The target is a putative HNH endonuclease.

Target sequence: MPKQLLPHLEEIQRRYTYDPETGALCWRINQRRAKAGSPAGSVYSNGYLMVYVAGQPTLAHRVAWVLVTGEEPPDVIDHADRNPLNNAWTNLRASSMRLNQGNRTPTRGRKLPMGVREQGNKYAARMTQRGASIHLGTFGTIPEAEAAYRKAKAEYFC

Starting minibinder sequence: MISDDDFIELFAYLDENIAGEGGLYDKARKKGFSNEQIVDAVLEIFSEMMKEAKPTKAHLDMLLDFFEDFLEKKGLPVDEAMDKLEKMVEDYLQ

Predicted complex (target, then binder):
Amino acid sequence: MPKQLLPHLEEIQRRYTYDPETGALCWRINQRRAKAGSPAGSVYSNGYLMVYVAGQPTLAHRVAWVLVTGEEPPDVIDHADRNPLNNAWTNLRASSMRLNQGNRTPTRGRKLPMGVREQGNKYAARMTQRGASIHLGTFGTIPEAEAAYRKAKAEYFC
Amino acid sequence: MISDDDFIELFAYLDENIAGEGGLYDKARKKGFSNEQIVDAVLEIFSEMMKEAKPTKAHLDMLLDFFEDFLEKKGLPVDEAMDKLEKMVEDYLQ
Repeated sequence: MPKQLLPHLEEIQRRYTYDPETGALCWRINQRRAKAGSPAGSVYSNGYLMVYVAGQPTLAHRVAWVLVTGEEPPDVIDHADRNPLNNAWTNLRASSMRLNQGNRTPTRGRKLPMGVREQGNKYAARMTQRGASIHLGTFGTIPEAEAAYRKAKAEYFC
Repeated sequence: MISDDDFIELFAYLDENIAGEGGLYDKARKKGFSNEQIVDAVLEIFSEMMKEAKPTKAHLDMLLDFFEDFLEKKGLPVDEAMDKLEKMVEDYLQ
């Protein structure tokens, strides 16, 4: 079972930066093997970018998720355009692939990211500000709705 | 060449047995080994791992990141040890 990333958030933040628009995961630090601002990680044979986190190889998109949300990533993160190297935030989607035989319920019981709710065939993004709920939009996919939530939250706290 | 999945298992084994509680570092400190002796033991483990597992360049990049982090956190001589490790990787990849 892979180790959780959230307990290591401070170390992750110390070592790496993530640009949600480009998907770039870069070094924050200068070390013998790391130049601040340069791309981090290596592409493995399965086509995914991997980085070192707290004693283990880790999928770069899971690191990006923790850096954006401050929460543990879902079991599976899909790349919407099927390019495993495109880690732009709008390209990352929460998914669940854990199924028992015949018990797959992809939408039923699925945990949605913070600020995201199902609304018909689409997903609504909402943010609470000083006790008021603010509707941020309705989107066709979970990542789109979550991106709207994260953008609004980041703008509010900047 | 070792597969990515087998490499991840090997990596976890190295982390636990070198840096983990009761591993190489802890045992060496209990026995009063010097920093130089600990670095030499790490270099030997790295050399044996390369010969047996035949890691790819991507695997070696990850291992070098691990060892640099380990050396820094334990206050060991990073530059001297990494010079030797990187030389080993360079020779292996040729």

All structures and binding outcomes here are computed predictions, and none comes from an experiment.

## Mutant 1

What does Asp65Lys/Met82Leu, in helices 4 and 5, do to the starting binder?

Result: The pair is predicted to be harmful, and the start remains the running best. Binder Asp65 forms a salt bridge with target Arg33, whereas lysine hydrogen-bonds to target Gln31 and brings its positive charge near target Arg15. Leu82 keeps methionine's contact with target Arg32 but loses Arg33. Lysine probably suits this arginine-rich patch poorly, though either edit could contribute.

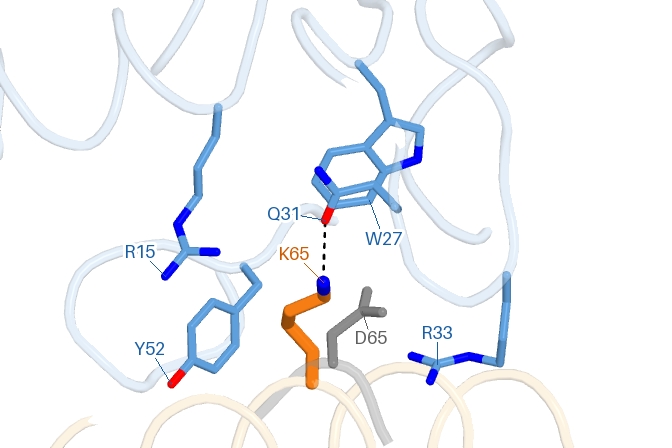
Asp65Lys, with the old side chain in gray, the new one in orange, and target residues including Arg15, Gln31 and Arg33 in blue. Each close-up shows one of several predicted models, with close polar atoms joined by dashes; a bond that most other predictions lack is treated as absent in the text.

## Mutant 2

How does the binder fare with two shorter side chains in helix 4, Glu68Ser/Lys73Thr?

Result: The prediction is a harmful change, so neither edit is kept. Binder Glu68 hydrogen-bonds to the backbone of target Arg32, while serine instead rests against target Arg33, and the binder shifts. Position 73 has no lasting contact in either form. Serine may be too short to replace the bond.

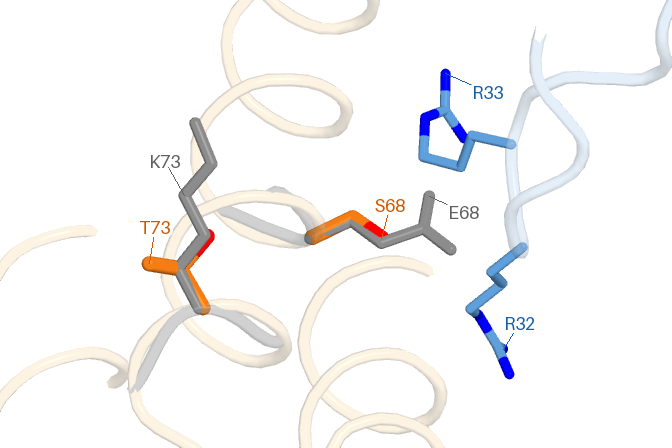
Glu68Ser/Lys73Thr with target Arg32 and Arg33, the old binder overlaid on the new pose.

## Mutant 3

What happens when Asp15Asn/Lys31Ala removes a charge from each of helices 1 and 2?

Result: This mutant is predicted to be helpful and becomes the running best. Binder residue 15 exchanges a salt bridge with target Lys3 for packing against target Gly55, and binder Glu68 gains packing on target Arg32. Position 31 makes no steady contact before or after. These contacts do not clearly explain the gain.

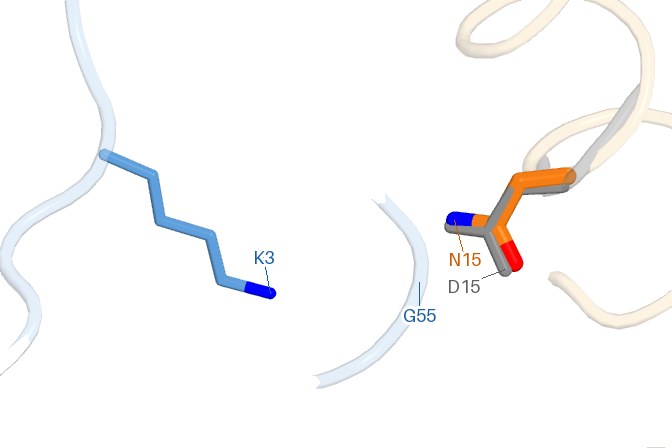
Asp15Asn with target Lys3 and Gly55.

## Mutant 4

What comes of making helix 4 more hydrophobic with Met62Phe/Asp65Leu?

Result: Together they are predicted to be harmful, and both are dropped. Phe62 keeps methionine's packing on target Tyr44, Met50, Val51, Tyr52 and Pro57 and adds Ser42. Leu65 still touches target Trp27 and Tyr52 but cannot form a salt bridge with Arg33. Binder Phe11 also loses target Tyr52 and Gly55. The new packing may not repay these losses.

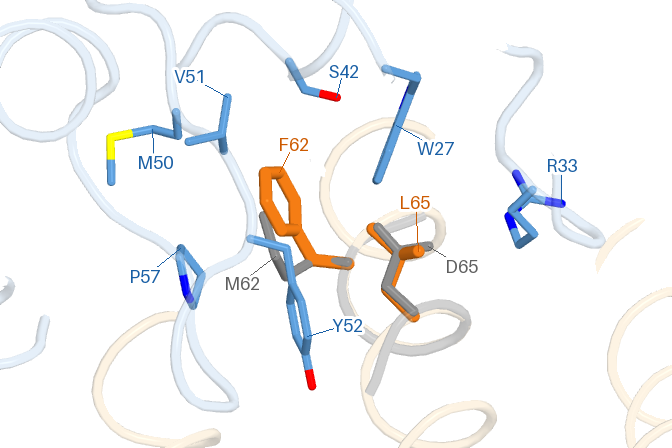
Met62Phe/Asp65Leu with target residues including Trp27, Arg33, Ser42 and Tyr52, the old binder overlaid on the new pose.

## Mutant 5

Suppose Asp61Ser/Glu86Asn neutralizes acids in helices 4 and 5: what follows?

Result: A harmful effect is predicted, and the running best stands. Ser61 still hydrogen-bonds to target Arg33 but gives up aspartate's salt bridge to it and the hydrogen bond to target Ser42. Asn86 loses the salt bridge to target Arg32 and only grazes Arg33. Neutral polar groups seem to be poor substitutes for these acids.

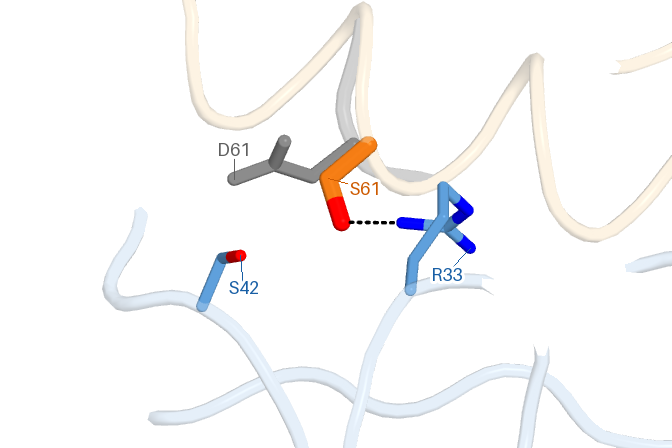
Asp61Ser with target Arg33 and Ser42.

## Mutant 6

What if Phe11Met/Asp65Tyr takes a ring from helix 1 and adds one to helix 4?

Result: The combination is predicted to be helpful, and both edits are carried forward. Tyr65 keeps aspartate's contacts with target Trp27 and Tyr52. In place of the salt bridge, it packs against target Arg33 and hydrogen-bonds to that residue's backbone. Met11 touches only target Pro57, where phenylalanine also reaches Tyr52, Gly55 and Gln56. Unlike leucine, tyrosine offers both a broad ring and a hydroxyl, which may explain the gain, although Met11 could share the credit.

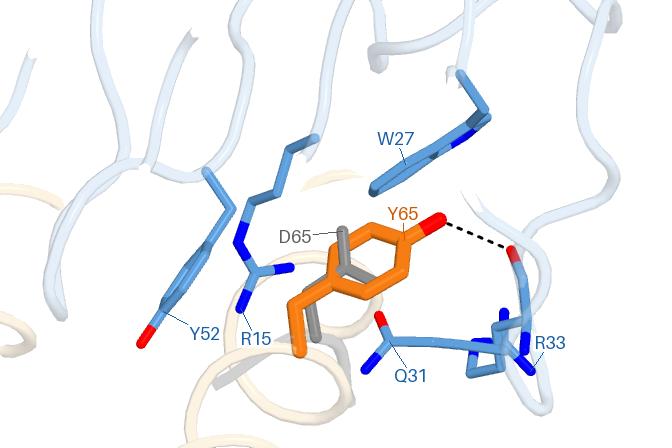
Asp65Tyr with target Arg15, Trp27, Gln31, Arg33 and Tyr52.

## Mutant 7

How does the target receive two aspartates on binder helix 4, Met62Asp/Tyr65Asp?

Result: They are predicted to be very harmful and are discarded. Asp62 hydrogen-bonds to target Tyr44 and keeps Pro57 but loses Met50, Val51 and Tyr52. Asp65 recovers the salt bridge with target Arg33 at the expense of tyrosine's backbone bond and its packing on Trp27 and Arg33. The binder also moves. A charge beside a largely nonpolar patch probably compounds the loss of the ring.

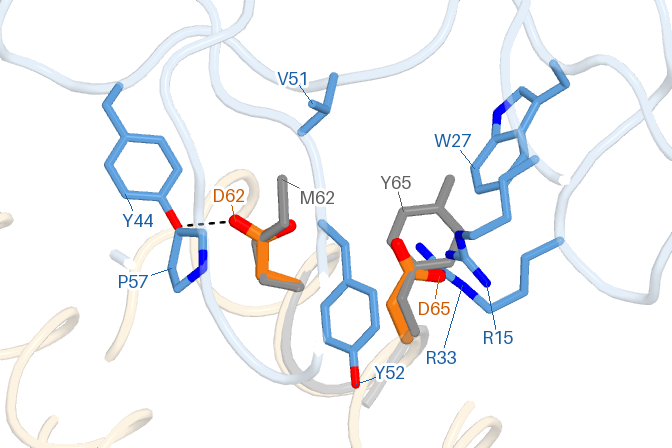
Met62Asp/Tyr65Asp with target residues including Arg33, Tyr44, Tyr52 and Pro57, the old binder overlaid on the new pose.

## Mutant 8

What should we expect from Asp79Glu/Met82Lys, both in helix 5?

Result: The running best stays, as this pair is predicted to be harmful. Glu79 preserves the salt bridge with target Arg32. Lys82 lies against that arginine, as methionine does, but now puts like charges together. Binder Asp61 also loses its salt bridge to target Arg33. Repulsion from Lys82 is a plausible cause.

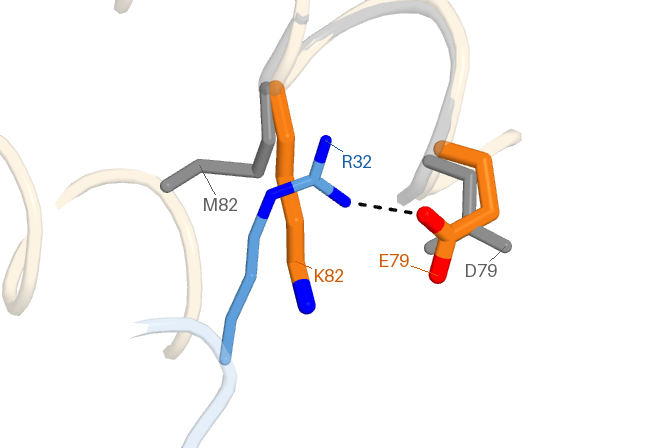
Asp79Glu/Met82Lys with target Arg32.

## Mutant 9

What do two new rings in helices 4 and 5, Asp69Tyr/Val78Phe, bring?

Result: The predicted effect is strongly harmful, and neither is retained. Binder Asp69, though close to target Glu11, forms a salt bridge with target Arg15 and a hydrogen bond with Tyr52. Tyrosine loses both bonds and simply lies against target Tyr52, Ala54 and Gly55. Phe78 packs against target Arg32, which valine hardly reaches. Extra bulk apparently cannot replace those polar bonds.

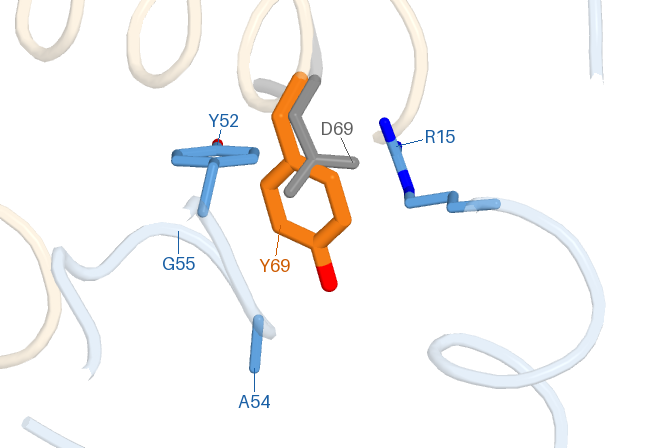
Asp69Tyr with target Arg15, Tyr52, Ala54 and Gly55, the old binder overlaid on the new pose.

## Mutant 10

Where does Tyr13Glu/Met62Thr, in helices 1 and 4, take the design?

Result: Predicted to be helpful, it becomes the running best. Unlike Tyr13, Glu13 engages target Thr128, through packing and a bond to its backbone. Thr62 gives up target Met50, Val51 and Tyr52, keeps Pro57 and hydrogen-bonds to Tyr44. The binder repositions, and its Asp6 gains a salt bridge with target Arg117. Threonine makes the contacts seen with Asp62 without the charge, which may suit this site, but the two edits' contributions are not separated here.

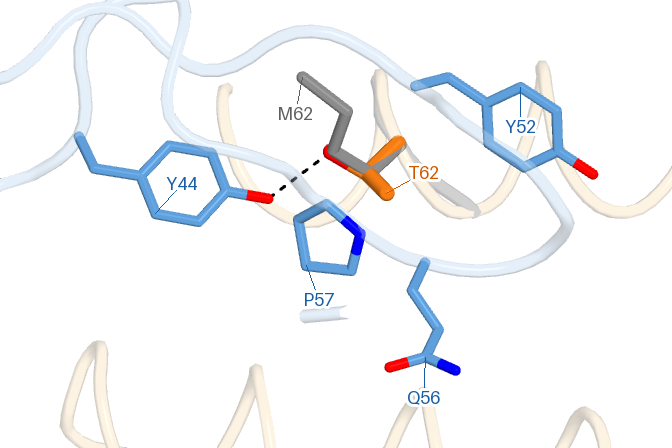
Met62Thr with target Tyr44, Tyr52, Gln56 and Pro57, the old binder overlaid on the new pose.

## Mutant 11

What is the effect of larger side chains in helices 1 and 4, Asn15Tyr/Ala58Arg?

Result: This mutant is predicted to be very harmful and is set aside. Tyr15 keeps target Gly55 and adds Ala54, while Arg58 keeps target Tyr44 and adds Ser42. Elsewhere, contacts rearrange, with binder Asp4 and Glu13 losing bonds to the backbone of target Asn46 and Thr128, respectively. The added bulk may disturb how helix 1 sits, though the contacts do not explain so large a penalty.

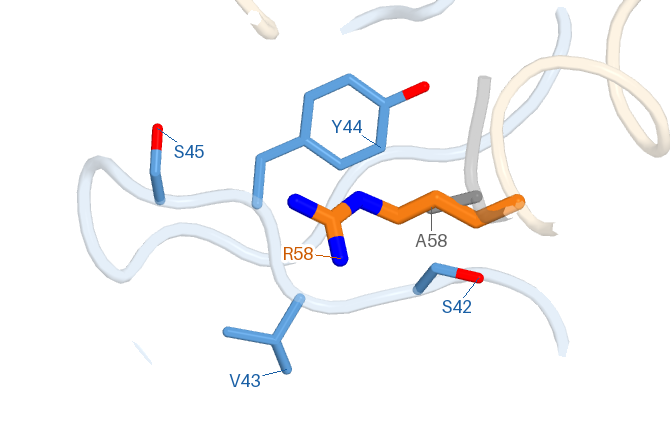
Ala58Arg with target Ser42, Val43, Tyr44 and Ser45.

## Mutant 12

How do neighboring edits in helix 1, Leu10Thr/Met11Trp, play out?

Result: They are predicted to be harmless but bring no clear gain, so the running best is unchanged. Thr10 touches target Thr128 just as leucine does. Trp11 trades methionine's packing on target Pro57 for a hydrogen bond to the backbone of target Gly55. Gains and losses along the helix appear to balance.

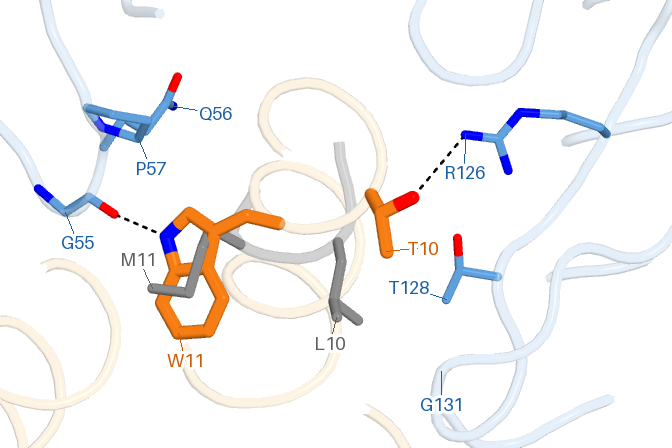
Leu10Thr/Met11Trp with target residues including Gly55, Pro57 and Thr128.

## Mutant 13

What happens when Glu13Tyr/Ala53Asn restores the tyrosine of helix 1 and alters helix 3?

Result: The edits are predicted to be harmful and are not adopted. Tyr13 loses glutamate's contacts with target Thr128, and position 53 has no steady partner either way. The pose changes, and binder Asp6 loses its salt bridge to target Arg117. That wider rearrangement may be the cost, or Asn53 may affect the binder's own fold.

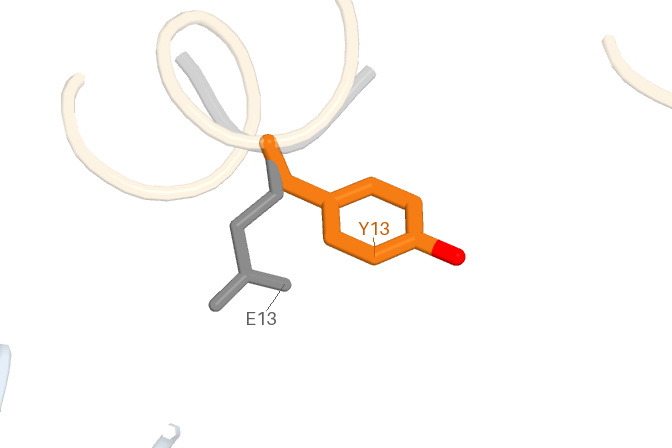
Glu13Tyr, with the old binder overlaid on the new pose and no target residue near enough to draw.

## Mutant 14

And what of Glu13Asn/Glu52Asp, in the same two helices?

Result: This change is predicted to be essentially neutral, and the running best keeps both glutamates. Asn13 also loses the contacts with target Thr128, but the other contacts hold. Binder position 52 has no lasting contact in either form. The bond from Glu13 therefore looks dispensable, suggesting that its loss alone does not explain the previous mutant.

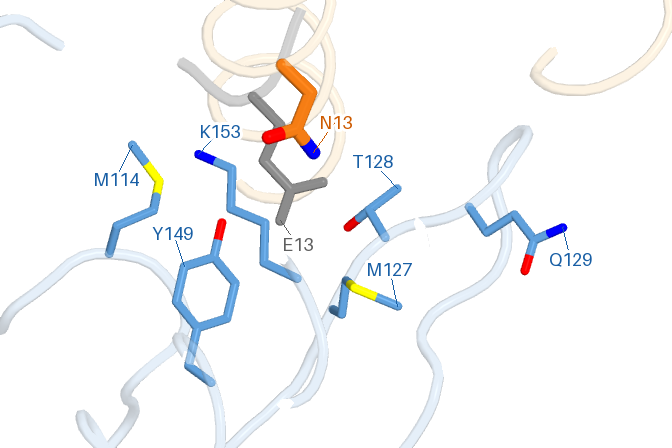
Glu13Asn with target residues including Met114, Thr128 and Tyr149.

## Mutant 15

How does Ala53Tyr/Asp69Ser, in helices 3 and 4, compare with the running best?

Result: It is predicted to be harmful and goes no further. Ser69 preserves the hydrogen bond and packing with target Tyr52 but lacks the salt bridge to target Arg15. Tyr53, like alanine, finds no steady partner. Taken with Asp69Tyr, this suggests that the charge at 69 matters, although neither edit is tested alone.

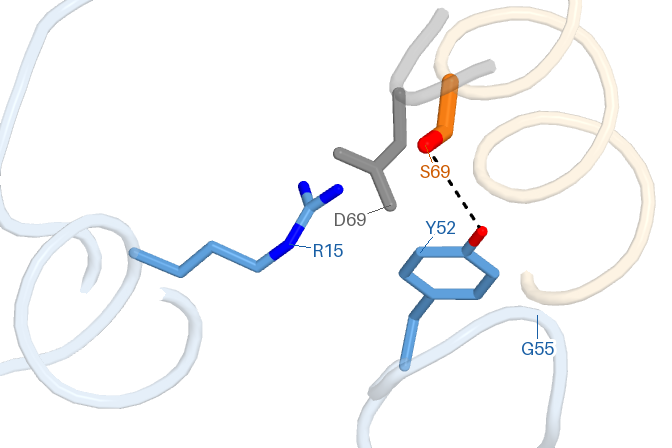
Asp69Ser with target Arg15, Tyr52 and Gly55.

## Mutant 16

What follows when His59Val/Asp61Leu puts two nonpolar side chains on helix 4?

Result: A strongly harmful effect is predicted, leaving the running best in place. Val59 maintains histidine's contact with target Tyr44. Leu61 loses the salt bridge to target Arg33 and the hydrogen bond to target Ser42, which it now only brushes. As with Asp61Ser, losing these polar bonds is the likely cause, though the accompanying edit may contribute.

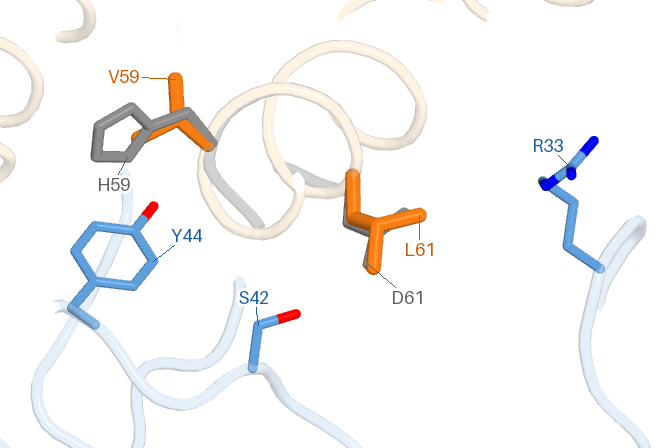
His59Val/Asp61Leu with target Arg33, Ser42 and Tyr44.

## The final design

The overall best is mutant 10, which carries Phe11Met/Tyr13Glu/Asp15Asn/Lys31Ala/Met62Thr/Asp65Tyr. It is predicted to bind far better than the start, and its interface is modelled with confidence.

Final sequence: MISDDDFIELMAELNENIAGEGGLYDKARKAGFSNEQIVDAVLEIFSEMMKEAKPTKAHLDTLLYFFEDFLEKKGLPVDEAMDKLEKMVEDYLQ

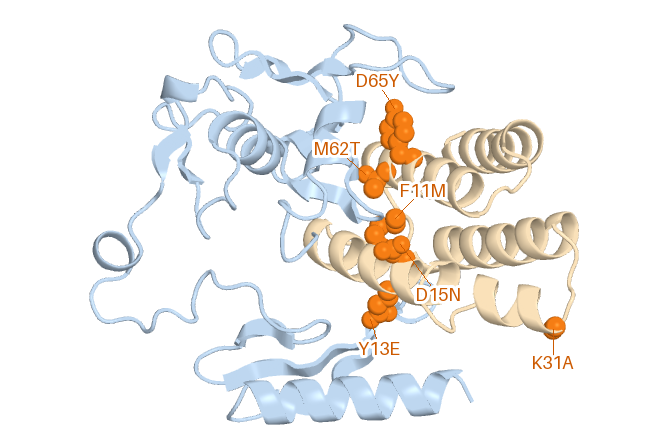
The whole final complex, with the target in pale blue, the binder in pale orange and side chains that differ from the start as orange spheres.

## What does this target want from a binder?

The predictions favor acids facing the target's arginines. On binder helix 4, Asp61 pairs with target Arg33 and Asp69 with target Arg15, and every mutant replacing either acid fares worse. On helix 5, Asp79, Asp83 and Glu86 pair with target Arg32, while uncharged Met82 packs against it. On helix 1, Asp5, Asp6 and Glu9 meet target Arg117, though these positions are never varied.

Between these charged sites, the predictions favor uncharged side chains that both pack and hydrogen-bond: binder Tyr65 against target Trp27, Arg33 and Tyr52, and binder Thr62 against target Tyr44 and Pro57. Binder positions 10 and 11 appear more tolerant, and position 13 accepts glutamate or asparagine.

The predictions disfavor mutants with lysine at binder position 65 or 82, aspartate or phenylalanine at 62, serine at 68, or bulky residues at 15 and 58 together. Because the edits all come in pairs, each single-position preference is an inference, best supported where different mutants agree, as at Asp61 and Asp69.